Engineer: The target is a response regulator receiver domain-containing protein from Neisseriales.

Target sequence: MSKQVLIVDDSRVSRMLARAYLEESRPDWQFFEASCGEDAIALVQKEAIELVTLDVNMPGMSGLAAGEQILRLRPKAQVVVLSANVQSSVRQRAESLGMQFLQKPITESTIARLLELVEGT

Starting minibinder sequence: LIPELQRDIVKYKRLIEASKVQLVGAKRRLRELEEAGAPQAAIDHAREIVTGVEELIPQYKMKLRLAKEELALARAAQ

Backbone model:
Amino acid sequence: MSKQVLIVDDSRVSRMLARAYLEESRPDWQFFEASCGEDAIALVQKEAIELVTLDVNMPGMSGLAAGEQILRLRPKAQVVVLSANVQSSVRQRAESLGMQFLQKPITESTIARLLELVEGT
Amino acid sequence: LIPELQRDIVKYKRLIEASKVQLVGAKRRLRELEEAGAPQAAIDHAREIVTGVEELIPQYKMKLRLAKEELALARAAQ
């Protein structure tokens, strides 16, 4: 079996696009969705999630705060934070917390980078 | 589903307007640094911010169009 993947973003169209790209590349992966950090954390407690993609900017709990808590609950999970900003401080903070960082937009090339991070050595 | 798409529309309209304002400020900051003869690293960083904001606007416009299209489809399916 492939991976159990959680896509976290407050925008339905953003989750739809990200899921479509990932399903095209990895049709055998299984996908879950959450619209906020709190729901993402609850889902991680219920399901054996292996990969989480997190939008940084969400109402309420930020993606960085949610990612940190998810890693405490599932230390073996991979958390990839997605940000529209190029600012190195967000990247550095994510990486210092044990998360990986990718820059939006979600495109074919972004998905290729994601797959290299999570399937590569 | 319809309420989520309505929220998406509001979200991307706001992001487009905020990004337009941010772009004006980012371009002003870049000009100020150039005129002051600031270190090249500071000028390059400011230029990256301008380019990044310029690239966000069409992405937000695309998501706004998609949200409007999806909402129309959802209403037609009622």

All structures and binding effects discussed here are computed, not measured.

The first candidate is Glu70→Asp, in the binder's second helix. How does it fare?

Analyst: It is predicted to be very harmful, so the starting design remains the baseline. Glu70 rests against the target's Met16, whereas the Asp variant has no reliable bound position. Asp keeps the charge but is a methylene shorter, which suggests that reach matters here.

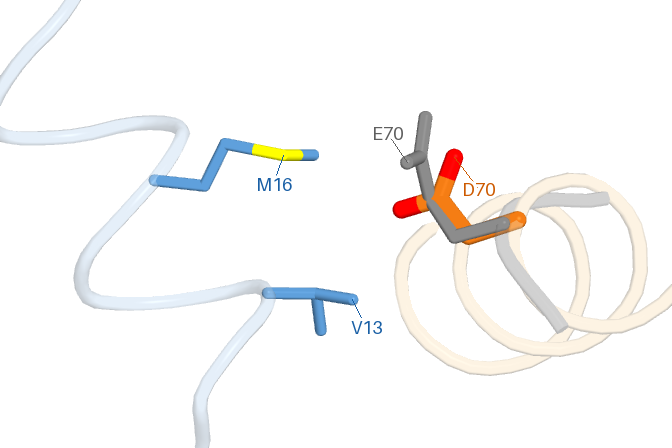
Glu70→Asp laid onto the baseline pose near target Val13 and Met16, with the old side chain gray, the new one orange and target residues blue. These views use one predicted model apiece and draw its polar contacts as dashes; a bond that most other predictions lack is treated as absent in the text.

Engineer: What about Leu5→Arg, in the first helix?

Analyst: This mutation is predicted to be severely harmful and is dropped. Leu5 lies against the target's Arg12, and with Arg in its place the binder cannot be positioned with confidence. Repulsion between neighboring positive charges is a plausible cause.

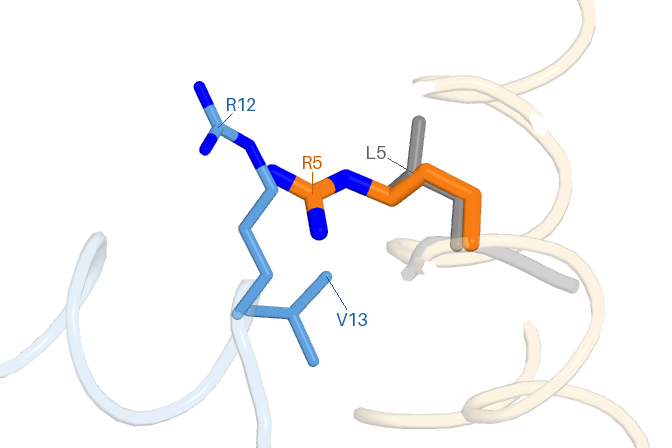
Leu5→Arg superimposed on the baseline pose, with target Arg12 and Val13.

Engineer: And Leu66→Ser, in the second helix?

Analyst: That too is predicted to be very harmful, leaving the baseline unchanged. Leu66 covers Val13 and Leu17, nonpolar residues on a target helix. No dependable complex emerges for the Ser variant, perhaps because a small polar side chain leaves that patch poorly covered.

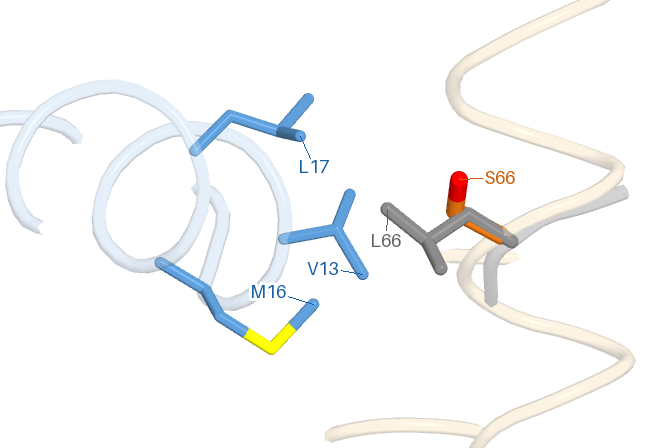
Leu66→Ser overlaid on the baseline pose, beside target Val13, Met16 and Leu17.

Engineer: What does Lys63→Leu do, a turn earlier in that helix?

Analyst: It is predicted to be very helpful, and this candidate becomes the baseline. Lys63 touches the target's Val13 and Leu17 and hydrogen-bonds to Ser14, but its charge sits near the target's Lys104. Leu keeps the nonpolar contacts without the charge, which probably suits this patch better.

Other binder residues adjust: Asp8 now meets target Val13, Glu55 meets Pro105, and Leu56 meets Lys104. The gain comes even though binder positions 12 and 63 lose their hydrogen bonds to target Ser14, and Leu66 loses touch with target Leu17.

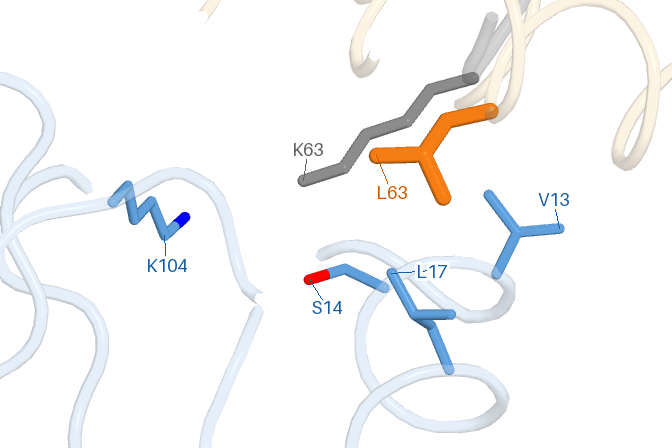
Lys63→Leu among target Val13, Ser14, Leu17 and Lys104.

Engineer: With Leu63 in place, how does Tyr12→Phe in the first helix compare?

Analyst: It is predicted to be harmless, but with no real gain the baseline keeps Tyr. Either ring sits against the target's Ser11 and Val13, while only Tyr hydrogen-bonds to Ser11. The hydroxyl appears dispensable when the ring contacts remain.

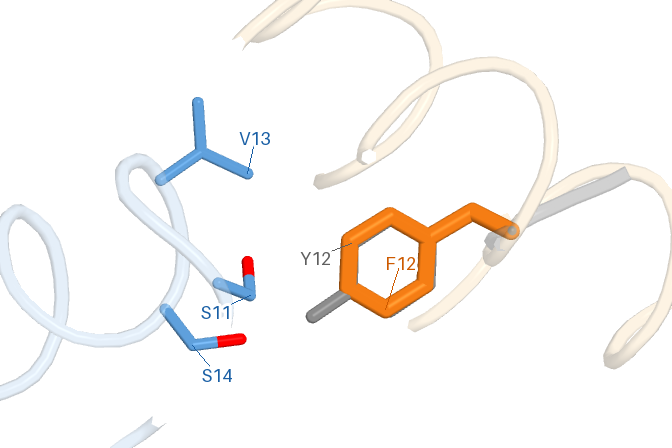
Tyr12→Phe beside target Ser11, Val13 and Ser14.

Engineer: What happens with Gln59→Met, in the second helix?

Analyst: Met is predicted to be harmful, so Gln stays. In the baseline, Gln59 nestles against the target loop at Pro105 and Ile106 and hydrogen-bonds to the Ile106 backbone. Met retains only Pro105, and the binder's Leu56 slips away from that proline. The amide probably anchors this stretch by satisfying a backbone group as Met cannot.

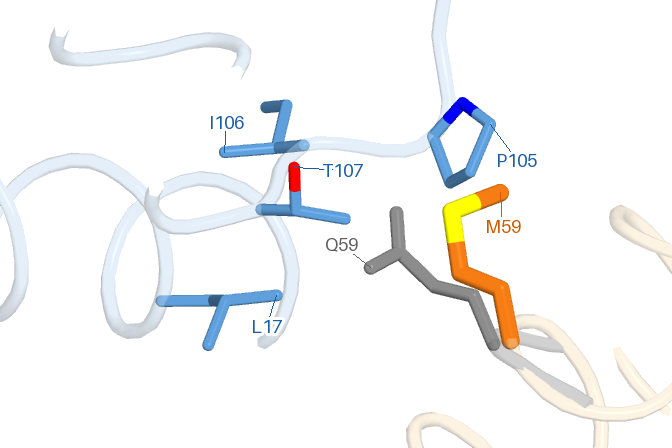
Gln59→Met with target Leu17, Pro105, Ile106 and Thr107.

Engineer: How about Glu4→Asp, early in the first helix?

Analyst: The shorter acid is predicted to be harmless, though it is not carried forward. Glu4 leans on the target's Arg12 and forms salt bridges with Arg12 and Arg15. Asp keeps the Arg12 interactions but gives up Arg15, so that bridge seems to add little.

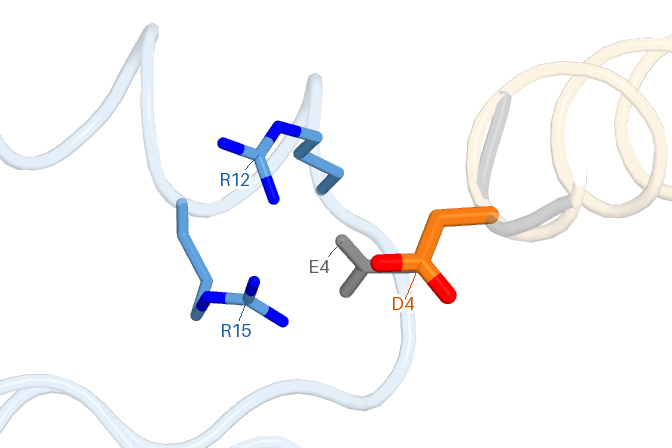
Glu4→Asp next to target Arg12 and Arg15.

Engineer: What is the outcome for Pro58→Val, within the second helix?

Analyst: Predicted binding is essentially unchanged, and the baseline retains Pro. Neither residue makes a lasting contact with the target. Proline often strains a helix, but replacing it brings no evident benefit at this site.

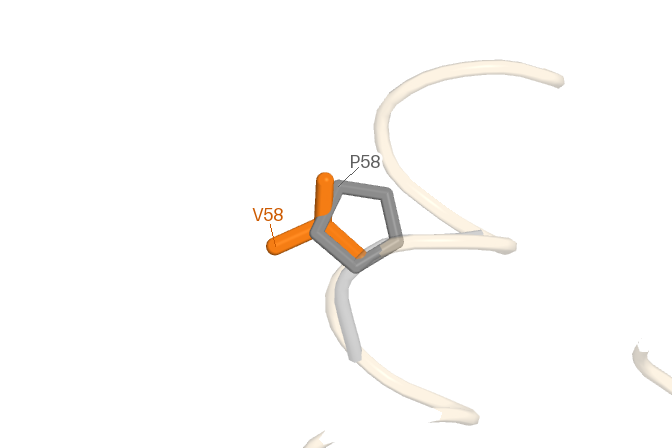
Pro58→Val, with no target residue near enough to be drawn.

Engineer: Back at position 63, what does Leu63→Tyr give?

Analyst: A change predicted to be very harmful, so Leu stays. Tyr still touches the target's Val13 and Leu17, as Leu does, and also reaches Ser14. Its bulky ring with a polar tip may fit poorly against this largely nonpolar surface, though the contacts alone do not establish that.

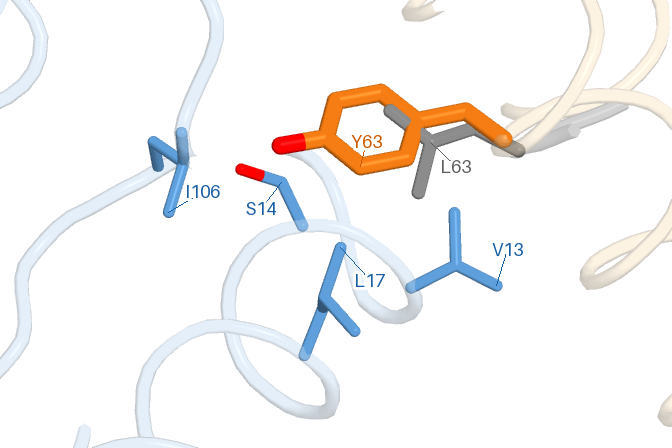
Leu63→Tyr with target Val13, Ser14, Leu17 and Ile106.

Engineer: And Leu56→Ile, also in the second helix?

Analyst: This swap is predicted to be harmless, with no advantage to carry forward. Both side chains sit against Ala84, Lys104 and Pro105 in the target's loops. That surface apparently accepts either branching pattern in a nonpolar residue of this size.

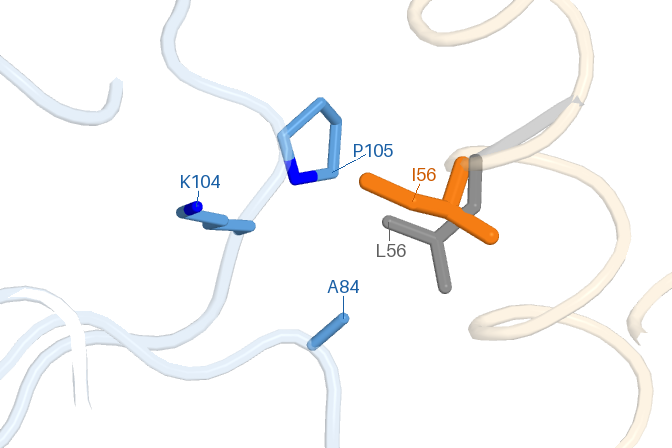
Leu56→Ile against target Ala84, Lys104 and Pro105.

Engineer: How does the candidate with Leu5→Tyr come out?

Analyst: It is predicted to be helpful, and Tyr5 joins Leu63 in the baseline. Leu5 touches only the target's Arg12. Tyr keeps that contact, hydrogen-bonds to the same arginine and extends to Val13. An uncharged ring with a hydroxyl likely complements Arg12, whereas the earlier Arg at this binder position brings a like charge.

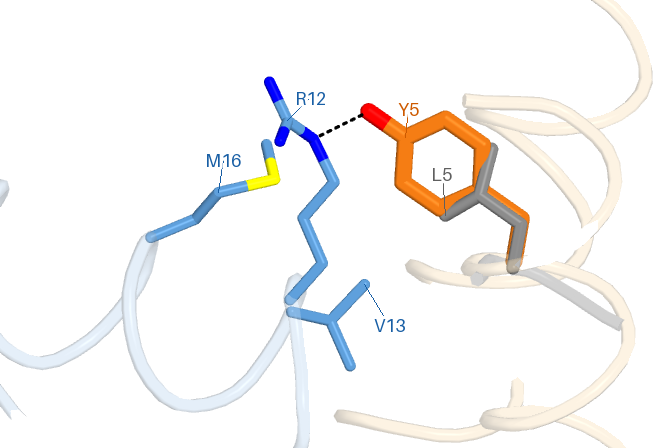
Leu5→Tyr near target Arg12, Val13 and Met16.

Engineer: What about Leu1→Ser, in the loop at the binder's N-terminus?

Analyst: Ser is predicted to be harmless there, and the baseline stays as it is. Leu1 rests on the target's Arg12, which Ser only grazes. This terminal contact seems to contribute little, perhaps because chain ends tend to be mobile.

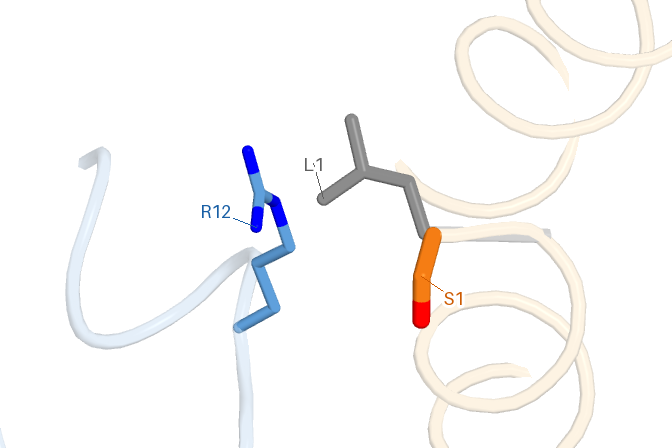
Leu1→Ser beside target Arg12.

Engineer: What follows from Gly52→Ile, in the second helix?

Analyst: This mutation is predicted to be helpful and enters the baseline. Gly52, lacking a side chain, hardly reaches the target's Val86 and Gln103, while Ile settles against both. It probably fills empty space beside that loop and strand. Replacing a flexible glycine may also steady the binder's helix.

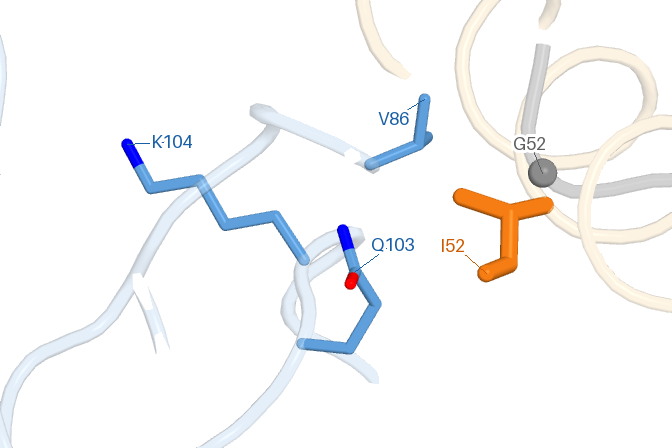
Gly52→Ile with target Val86, Gln103 and Lys104.

Engineer: On that baseline, how does Leu63→Met do?

Analyst: It is predicted to be harmful and is not kept. Met preserves Leu's contacts with the target's Val13 and Leu17 and adds Ser14. Meanwhile, binder Gln59 parts from target Leu17, and binder Ala67 from target Val13. The flexible chain may seat less snugly than Leu, but that is a tentative reading.

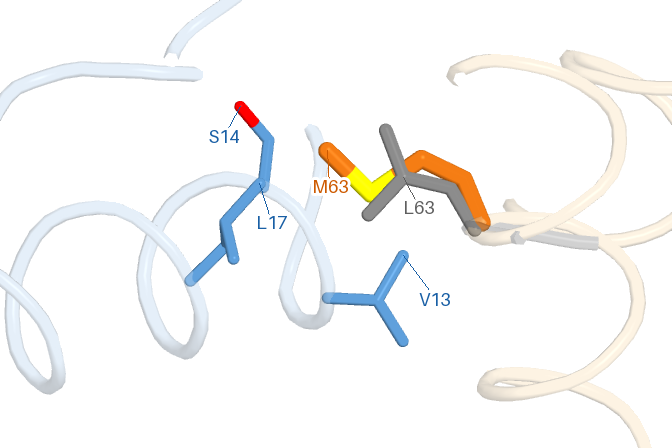
Leu63→Met alongside target Val13, Ser14 and Leu17.

Engineer: And Leu63→Phe?

Analyst: Phe is predicted to be harmless, about level with Leu, which remains in the baseline. Like Met, it touches the target's Val13, Ser14 and Leu17. The same Gln59 and Ala67 contacts disappear, and binder Met62 also leaves target Leu17.

Neither those losses nor touching Ser14 can therefore explain the Met result alone. Since a ring is tolerated, the hydroxyl is the likelier trouble with Tyr, although that candidate comes from an earlier baseline.

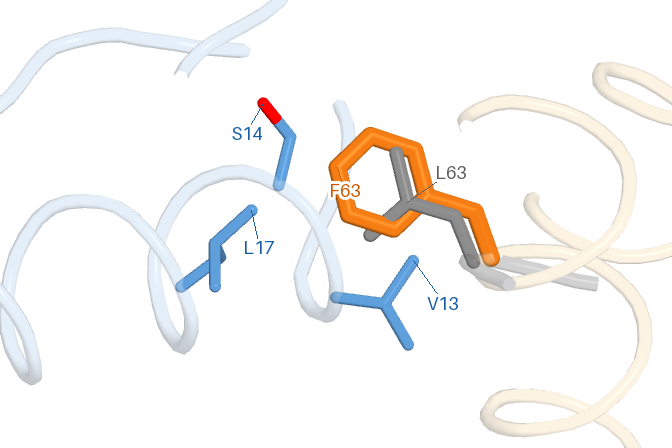
Leu63→Phe facing target Val13, Ser14 and Leu17.

Engineer: What is the effect of Asp8→Val, in the first helix?

Analyst: Val is predicted to be very harmful, so Asp stays. Asp8 lies against the target's Ser11 and Val13 and hydrogen-bonds to Ser11 and to the backbone of Arg12 and Val13. A target helix begins there, and a carboxylate is well suited to the free backbone NH groups at such a site.

Val merely touches Ser11, and losing those hydrogen bonds is the likely cost. The binder's Tyr5, Lys11 and Glu70 also lose their packing with target Val13, Ser11 and Met16, respectively. Binder Arg7 gains a salt bridge to target Asp10 and a hydrogen bond to its backbone, evidently without making up the difference.

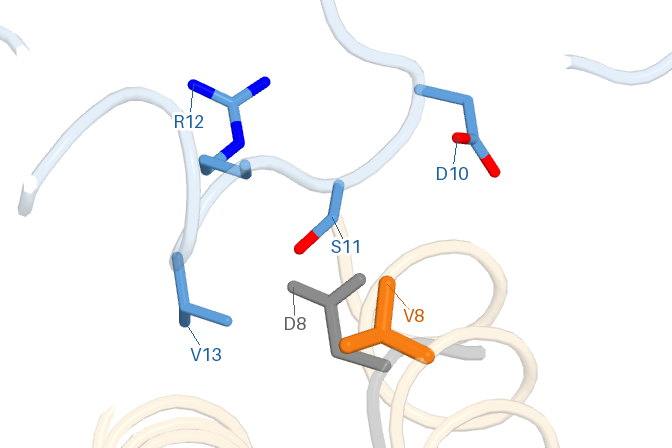
Asp8→Val with target Asp10, Ser11, Arg12 and Val13.

Engineer: How does Leu1→Glu fare at the N-terminus?

Analyst: It is predicted to be harmless but no improvement, so Leu is retained. Glu rests on the target's Arg12 as Leu does and adds a salt bridge to it. Together with the Ser result, this suggests that position 1 is tolerant and that an extra charge pair there buys little.

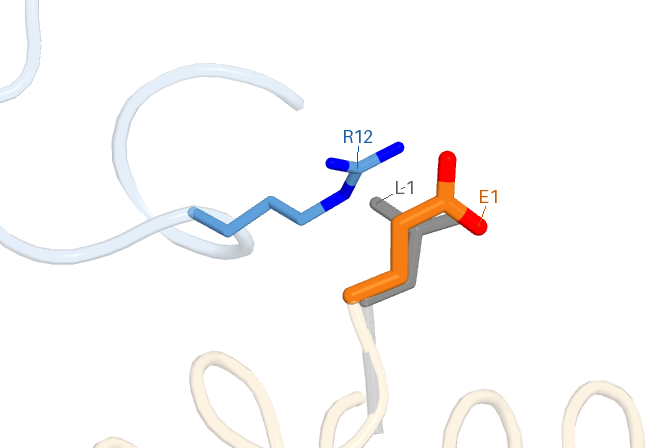
Leu1→Glu next to target Arg12.

Engineer: Which design ranks highest overall?

Analyst: The one carrying Leu5→Tyr + Gly52→Ile + Lys63→Leu. It is predicted to bind far better than the starting design, and its interface is modelled with confidence.

Its sequence is: LIPEYQRDIVKYKRLIEASKVQLVGAKRRLRELEEAGAPQAAIDHAREIVTIVEELIPQYKMLLRLAKEELALARAAQ

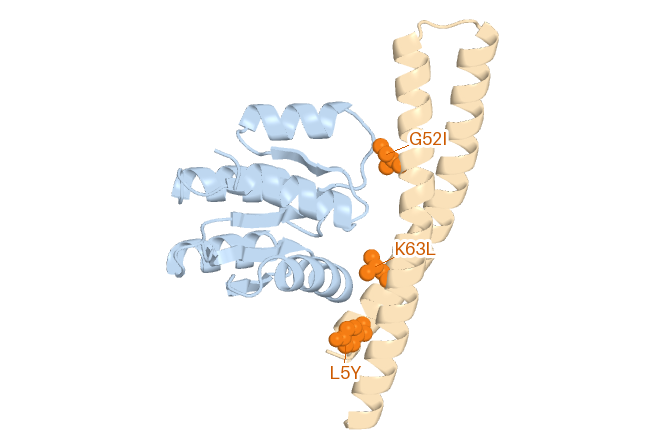
The whole final complex, with the target pale blue, the binder pale orange and the side chains of Leu5→Tyr + Gly52→Ile + Lys63→Leu as orange spheres.

Engineer: So what does this target want from a binder?

Analyst: Around the target's Ser11, Arg12 and Val13, the predictions favor Asp at binder position 8, hydrogen-bonding to the start of the helix, and Tyr at position 5 against the arginine. Over the target's Val13 and Leu17, they favor nonpolar cover from Leu or Phe at 63 and Leu at 66, with Glu at 70 reaching target Met16. Along the neighboring loops and strand, they favor Ile at 52 against target Val86 and Gln103, Leu or Ile at 56, and Gln at 59 to pair with the backbone of target Ile106.

Binder positions 1, 4, 12 and 58 tolerate the mutations tried. The predictions argue against positive charge near the target's Arg12 or Lys104, against trading the backbone-binding groups at 8 and 59 for nonpolar ones, and against Ser at 66, Asp at 70, or Tyr or Met at 63.